# Mutating an antibody against neural cell adhesion molecule L1-like protein

The target is neural cell adhesion molecule L1-like protein.

Target sequence: MMARLWGGNGLISALLFLLELSAATEIPLSVPQVPTITKQSRVQVAFPFDEYFLIECEAKGNPQPKFTWTKDDQSFELSDPQIIASNGSGTFKIPNEGHIAHFQGKYRCFASNSLGVAMSEEIDFVVPSCPTTSANMLSFTCHH

Starting antibody Fv, with each chain numbered sequentially: VH: QVQLQQSGADLVRPGASVKLSCTASGFTDTNNFIHWVKQRPEQGLEWIGRIDIDDGDTKYAPKFQDKATLTADTSSNTAYLQLSSLTSEDTAVYYCGRRGKDHSWGQGTTLTVSS VL: DIVMTQSQKLMSTSVGDRVSITCKASQITNNQLAWYQQKPGQSPKPLIYLISNRFTGVPDRFTGSGSGTDFTLTINNVQSDDLADYFCLQYDKGLLTFGAGTKLELK

Predicted structure:
Amino acid sequence: MMARLWGGNGLISALLFLLELSAATEIPLSVPQVPTITKQSRVQVAFPFDEYFLIECEAKGNPQPKFTWTKDDQSFELSDPQIIASNGSGTFKIPNEGHIAHFQGKYRCFASNSLGVAMSEEIDFVVPSCPTTSANMLSFTCHH
Amino acid sequence: QVQLQQSGADLVRPGASVKLSCTASGFTDTNNFIHWVKQRPEQGLEWIGRIDIDDGDTKYAPKFQDKATLTADTSSNTAYLQLSSLTSEDTAVYYCGRRGKDHSWGQGTTLTVSS
Amino acid sequence: DIVMTQSQKLMSTSVGDRVSITCKASQITNNQLAWYQQKPGQSPKPLIYLISNRFTGVPDRFTGSGSGTDFTLTINNVQSDDLADYFCLQYDKGLLTFGAGTKLELK
């Protein structure tokens, strides 16, 4: 992972690999530590009968991380009244109450504290358009 | 496959309270809402309300706001329907259910309120 | 409160017929309308969501249609296995309202 940043030095790559393997061993949260993303969504496709859609981002760290978001590489605020979010988590819900198409896009989560910032991988929220055609039956499989 | 297992049939006296359970298994990370529906013979289906098992958020039909209390135990993925001040009008089958692509219904719990 | 009206409580039909079950909402539901089937002694089973989309495993002889406040479930080529109660459901804004149901029986 860090090997790309440092031109492939074998000792740096081996150290980063060992750090990733040691991530299976829990560091006590009482220890000051940079944020680490512990859970995130990847691709979420909006099924029209679902109650809500969950865009996940969880992190651990000490001090406790704060969360910010981008959507399509622009700042995205969780203050939208249609969104349900909770303190201490990057995760939010989009209630399926109609007019959700404007939430479609590519999201990225940032968890930060005084020691550093962790960035999620890209999260893709897709709101498919299902065709409603003629006497032929609608497909349950929507194309993007 | 999401499965919902409901508590067994119950016979109670008027004026009592009862607590029915609905345990979920096989859930995806979406749609943690459990809905409750009442069905009296020949009366059709009546929505009571729903609860989010993860955070306890509830929404009730106005008719049931003073009759029903929805609770959940997140650790066991169990939703509860408490019915108070029971009368013969509460005699029914009670279903729990999920809405969504992973829809499912419990088998129903028959409640009989009899003196 | 939205009221869902199924004006036909009982409909008689014959195997092979086409039958149409209607449902009227007291106000617009933003197309958040579903149909459920219930056979005696069984839990309700969803057939249709968003007016016209069938759930997986629902035969294509079941079709949903409508707009605004007027909705229809049509069953083509009725089979004996289709004899059941049928309920419309609106689910707009997370509030659920069922119609009173329509029983489909043999003539």

None of these antibodies was made or assayed, so every structure and binding effect is a prediction.

## Trial 1: heavy-chain F33N + light-chain Y49E

Heavy-chain F33, in CDR-H1, rested against target E51 and Y52, while the light-chain framework residue Y49 lay along target F47, P48 and F49. The double mutant came out behind in the prediction, and the starting design remained the baseline. The model could not place the variant reliably. Trading two aromatic rings for polar groups probably sacrificed hydrophobic contact, though the mutations' effects could not be separated.

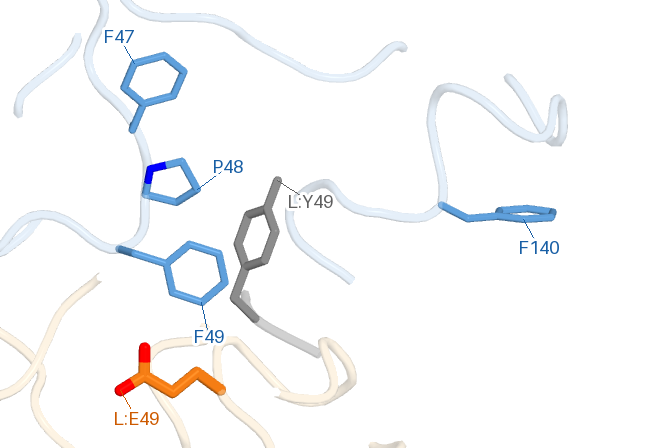
Light-chain Y49E near target F47, P48 and F49, with the old side chain gray, the new one orange and target residues blue. These views use one predicted model apiece and draw its polar contacts as dashes; the discussion ignores those that don't recur across predictions.

## Trial 2: heavy-chain F33K

This time only the heavy-chain ring beside target E51 and Y52 was replaced. Predicted binding was reduced, and no dependable pose emerged. Although lysine could in principle pair with target E51, the result suggested that nonpolar contact was worth more here than a positive charge.

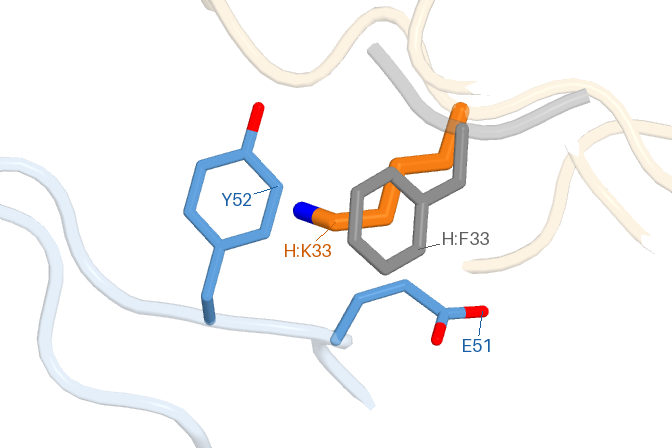
Heavy-chain F33K, overlaid on the earlier pose, beside target E51 and Y52.

## Trial 3: heavy-chain R99A

Heavy-chain R99, in CDR-H3, formed a salt bridge with target E51, hydrogen-bonded to the backbone of target F49 and D50, and leaned against target F49 and E51. The calculation disfavored the alanine and left its pose uncertain. A methyl group has neither arginine's reach nor its charge and hydrogen-bond donors, so several interactions were probably lost at once.

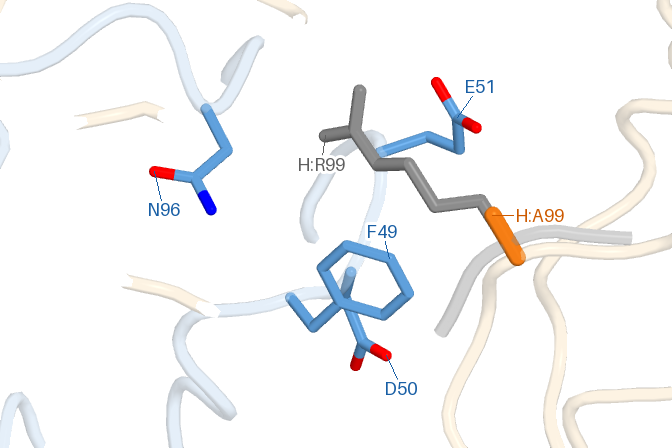
Heavy-chain R99A, overlaid on the earlier pose, near target F49, D50 and E51.

## Trial 4: heavy-chain F33L + light-chain I51F

Heavy-chain F33 touched target E51 and Y52, whereas light-chain I51, in CDR-L2, had no consistent target contact. This pair came out ahead in the prediction and became the baseline.

Heavy-chain L33 kept both contacts, and light-chain F51 made no lasting ones. The pose moved, bringing heavy-chain T30 against target L54 and heavy-chain R50 into a salt bridge with target E51. Heavy-chain N31 let go of target E51, and heavy-chain R99 lost its bond to the target D50 backbone. A smaller, still hydrophobic side chain may have allowed a better fit, but an indirect contribution from light-chain I51F remained possible.

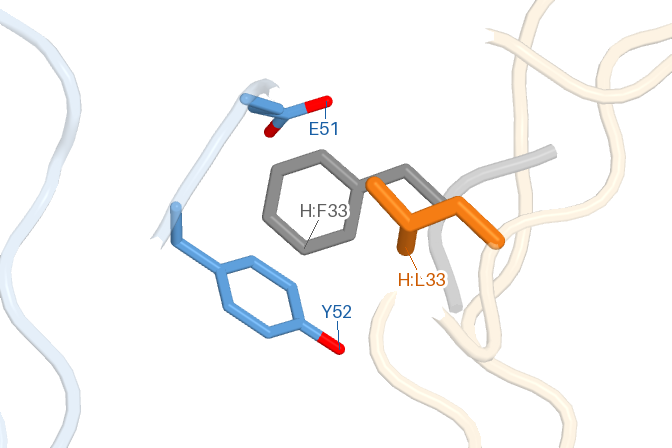
Heavy-chain F33L beside target E51 and Y52.

## Trial 5: light-chain L50N + L89P

Light-chain L50, in CDR-L2, sat against target P48, and light-chain L89, in CDR-L3, grazed target F49. By the model, the variant was less likely to bind, and its placement was unresolved. Asparagine is a poor partner for a nonpolar proline ring, and a new proline can distort the backbone, so either mutation could have been responsible.

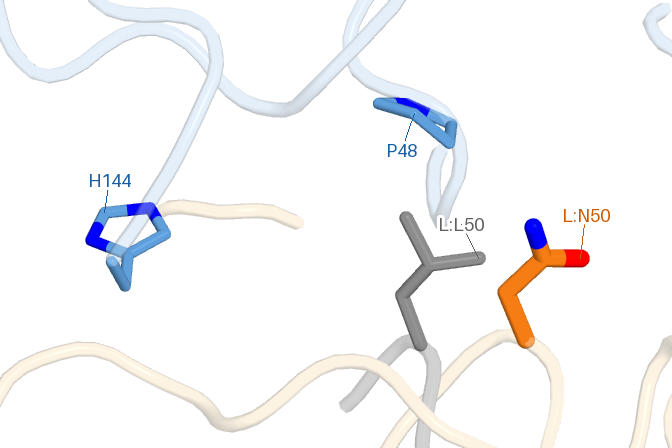
Light-chain L50N near target P48.

## Trial 6: heavy-chain G100Y

Heavy-chain G100, in CDR-H3, made only faint contact with target F47, F49 and D50. Tyrosine was predicted to weaken binding, and no trustworthy pose was found. The large ring may have lacked room, or the loop may have needed a backbone shape that glycine adopts more easily.

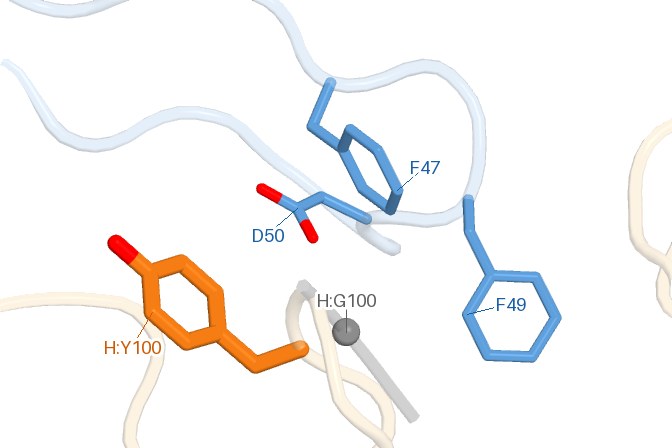
Heavy-chain G100Y near target F47, F49 and D50.

## Trial 7: heavy-chain H103L + light-chain Q32N

Heavy-chain H103, in CDR-H3, brushed target F49, and light-chain Q32, in CDR-L1, brushed target N96. The pair fell far behind in the prediction, with no settled binding geometry. Such light contacts did not explain so large a loss; one or both residues may have supported the antibody's loops.

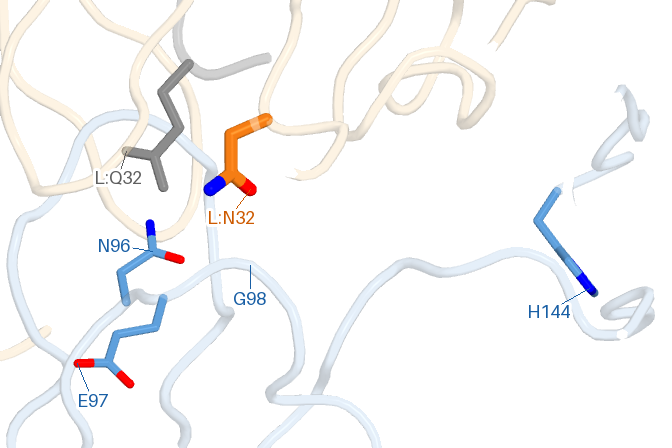
Light-chain Q32N near target N96 and E97.

## Trial 8: light-chain Y49F + G94H

Light-chain Y49 covered target F47, P48 and F49, while light-chain G94, in CDR-L3, just reached target E51. The calculation disfavored the combination and could not position it with confidence. Losing the tyrosine hydroxyl or fitting in a histidine ring might have been costly, but the trial did not distinguish them.

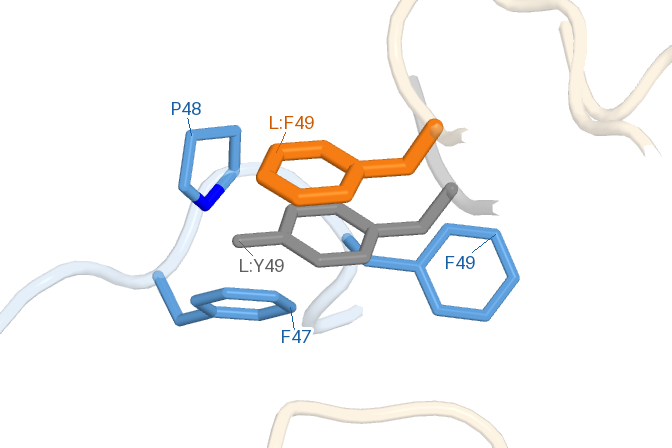
Light-chain Y49F beside target F47, P48 and F49.

## Trial 9: heavy-chain K101S

In the baseline, heavy-chain K101, in CDR-H3, lay against target F47. Predicted binding was greatly reduced with serine, and the pose became unreliable. Lysine's long hydrocarbon stem can cover an aromatic ring that serine would struggle to reach. Its charge may also have suited nearby target D50, with which it had formed a salt bridge in the starting design.

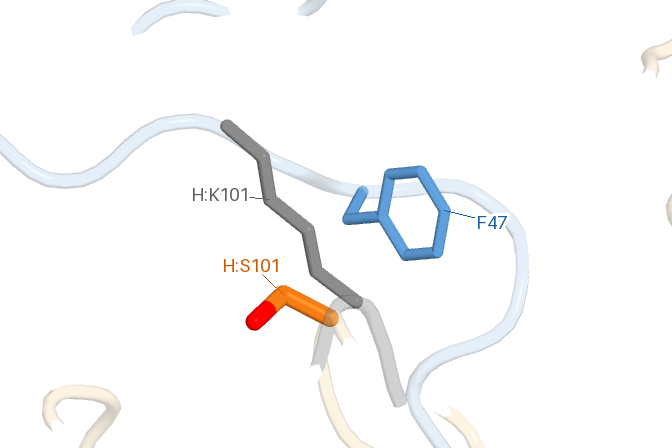
Heavy-chain K101S, overlaid on the earlier pose, beside target F47.

## Trial 10: light-chain F55V

Light-chain F55, in CDR-L2, contacted both target F47 and F49. Valine was strongly disfavored by the calculation, which found no convincing arrangement for the complex. Though hydrophobic, this short, branched side chain probably could not span the two target rings.

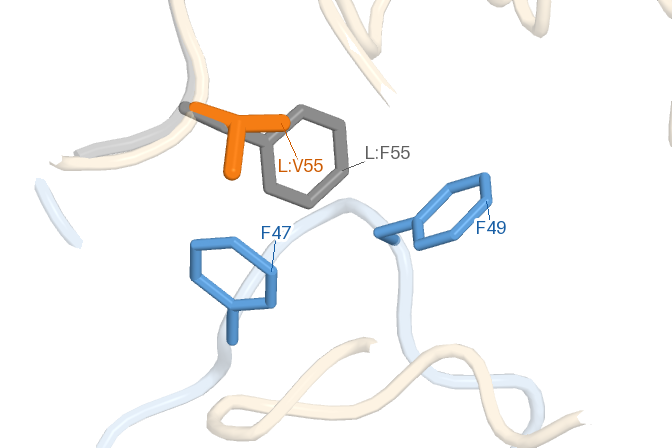
Light-chain F55V, overlaid on the earlier pose, near target F47 and F49.

## Trial 11: heavy-chain R50Y + light-chain Y49F

Heavy-chain R50, in CDR-H2, formed a salt bridge with target E51, and light-chain Y49 rested on target F47, P48 and F49. The variant came out behind in the prediction.

In a shifted pose, light-chain F49 preserved all three contacts, but heavy-chain Y50 had no stable partner on the target. Heavy-chain R99 also lost its salt bridge to target E51. Depriving that glutamate of both arginine partners was the likeliest cause, although Y49F was never tested alone.

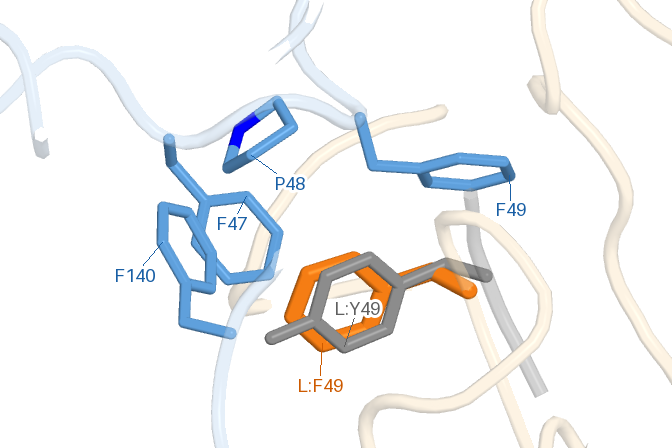
Light-chain Y49F with target F47, P48 and F49.

## Trial 12: light-chain F55L

The light-chain ring touching target F47 and F49 was now changed to leucine. The model rated this variant much less likely to bind and gave it no reliable pose. Together with the valine result, this suggested that hydrophobicity was insufficient and that the site needed a broad, flat aromatic surface.

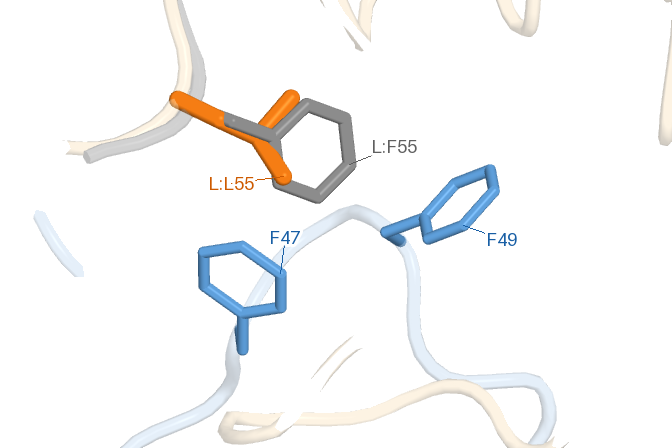
Light-chain F55L, overlaid on the earlier pose, near target F47 and F49.

## Trial 13: light-chain G94N

Light-chain G94 had only marginal contact with target E51. Predicted binding was improved with asparagine, which was carried into the baseline.

Light-chain N94 nestled against target E51. Elsewhere, heavy-chain N31 gained contact with target Y52, while heavy-chain T30 loosened from target L54. A compact, polar side chain seemed to fill space beside the glutamate without adding a repelling charge. Glycine was evidently not required here, whatever had hindered the earlier histidine-containing pair.

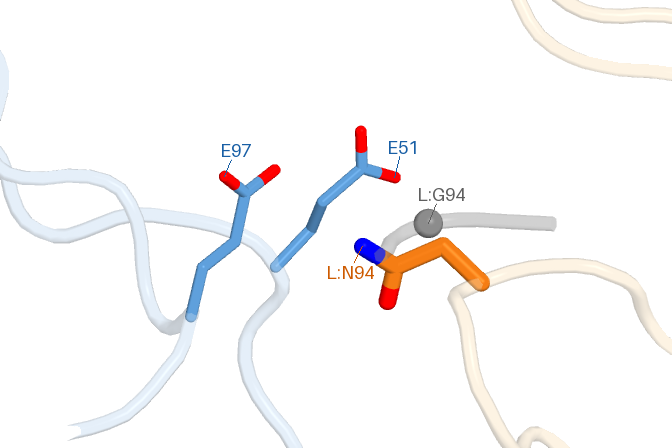
Light-chain G94N near target E51 and E97.

## Trial 14: heavy-chain T30V + light-chain Y49L

Heavy-chain T30, in CDR-H1, skimmed target Y52 and L54, and light-chain Y49 still spanned target F47, P48 and F49. Together the mutations were predicted to weaken binding substantially.

The pose changed, leaving heavy-chain V30 grazing target Q44. Light-chain L49 held target F47 and F49 but missed P48. Heavy-chain N32 lost its backbone hydrogen bond to target Y52, and heavy-chain R99 lost its contact and salt bridge with target E51. Either mutation could have triggered the movement, which probably did harm by breaking these polar anchors.

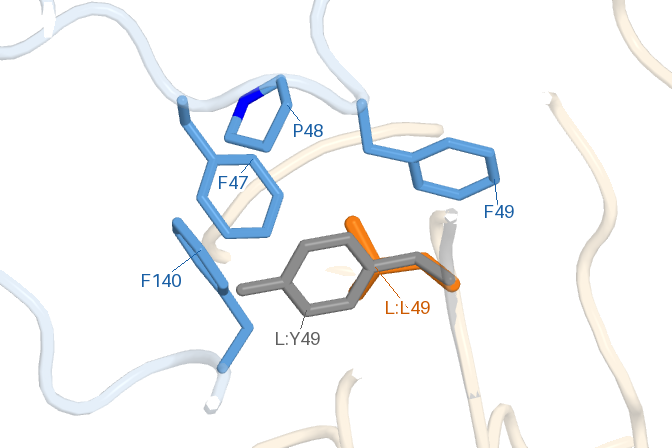
Light-chain Y49L near target F47, P48 and F49, with the earlier antibody overlaid on the new pose.

## Trial 15: heavy-chain F27Y + N32Y

Both heavy-chain positions lay in CDR-H1. F27 had no regular target contact, and N32 hydrogen-bonded to target Y52 through its backbone. The calculation favored the pair, making it the new baseline.

Heavy-chain Y32 retained the backbone bond, lay against target L54 and added hydrogen bonds to target K39 and E56. Tyrosine suits such a mixed strand surface because its ring can cover a leucine while its hydroxyl both donates and accepts hydrogen bonds. Heavy-chain Y27 still made no consistent contact, so N32Y was the more plausible contributor, though it was not isolated.

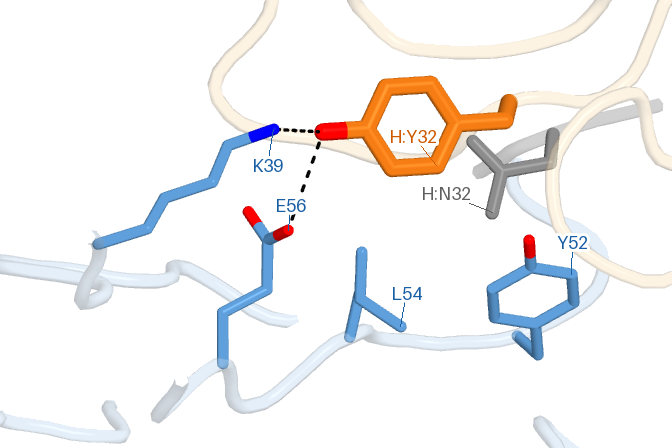
Heavy-chain N32Y among target K39, Y52, L54 and E56.

## Trial 16: heavy-chain L33Y + light-chain D92F

Heavy-chain L33 sat against target E51 and Y52, while light-chain D92, in CDR-L3, had no persistent target contact. This variant came out far behind in the prediction, and the baseline stood.

Heavy-chain Y33 kept both contacts, and light-chain F92 only brushed target E97. As the pose shifted, heavy-chain H35 gained contact and a hydrogen bond with target E51. However, heavy-chain Y32 lost target L54 and E56, and heavy-chain D29 lost a backbone hydrogen bond to target Q44. Added bulk at either position may have pulled CDR-H1 away from the target's strands.

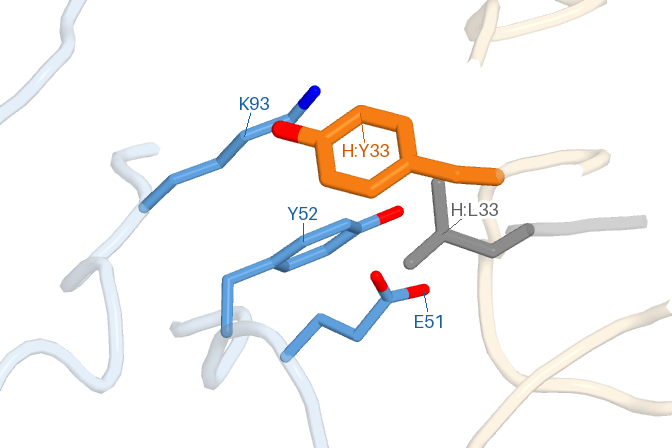
Heavy-chain L33Y near target E51, Y52 and K93.

## The final design

The best design came from trial 15 and carried heavy-chain F27Y + N32Y + F33L and light-chain I51F + G94N. It came out far ahead of the start in the prediction, with moderate confidence in the modelled interface.

Final sequence: VH: QVQLQQSGADLVRPGASVKLSCTASGYTDTNYLIHWVKQRPEQGLEWIGRIDIDDGDTKYAPKFQDKATLTADTSSNTAYLQLSSLTSEDTAVYYCGRRGKDHSWGQGTTLTVSS VL: DIVMTQSQKLMSTSVGDRVSITCKASQITNNQLAWYQQKPGQSPKPLIYLFSNRFTGVPDRFTGSGSGTDFTLTINNVQSDDLADYFCLQYDKNLLTFGAGTKLELK

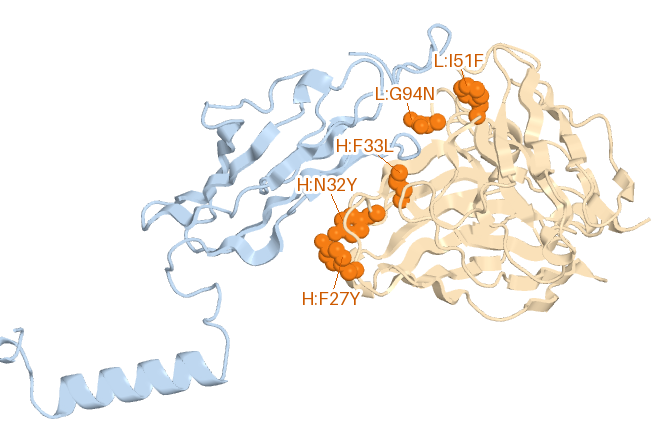
The final complex, with the target pale blue, the antibody pale orange and side chains that differ from the start as orange spheres.

## What the target wants from a binder

The predictions favored a hydrophobic, largely aromatic cradle for the target's F47, P48 and F49 loop. Light-chain Y49, L50, F55 and Y91 supplied much of it, helped by light-chain A34 and Y36 and the long side chain of heavy-chain K101.

Target E51 was best served by two arginines, heavy-chain R50 and R99, with a small polar neighbor at light-chain 94. Target K93 paired with heavy-chain D52 and D55 in the starting and final models, although neither aspartate was mutated. Along the strands, the favored design placed a medium-sized hydrophobic residue at heavy-chain 33 against target Y52, and a tyrosine at heavy-chain 32 reaching target K39, L54 and E56.

The calculations argued against aliphatic replacements for light-chain F55, shortening heavy-chain R99 or K101, putting a large ring at heavy-chain 100, and placing lysine at heavy-chain 33. Every variant that altered light-chain Y49 was also disfavored, though each carried a second mutation. Overall, the predictions favored adding contacts around the edge while preserving the aromatic cradle and the salt bridges to target E51.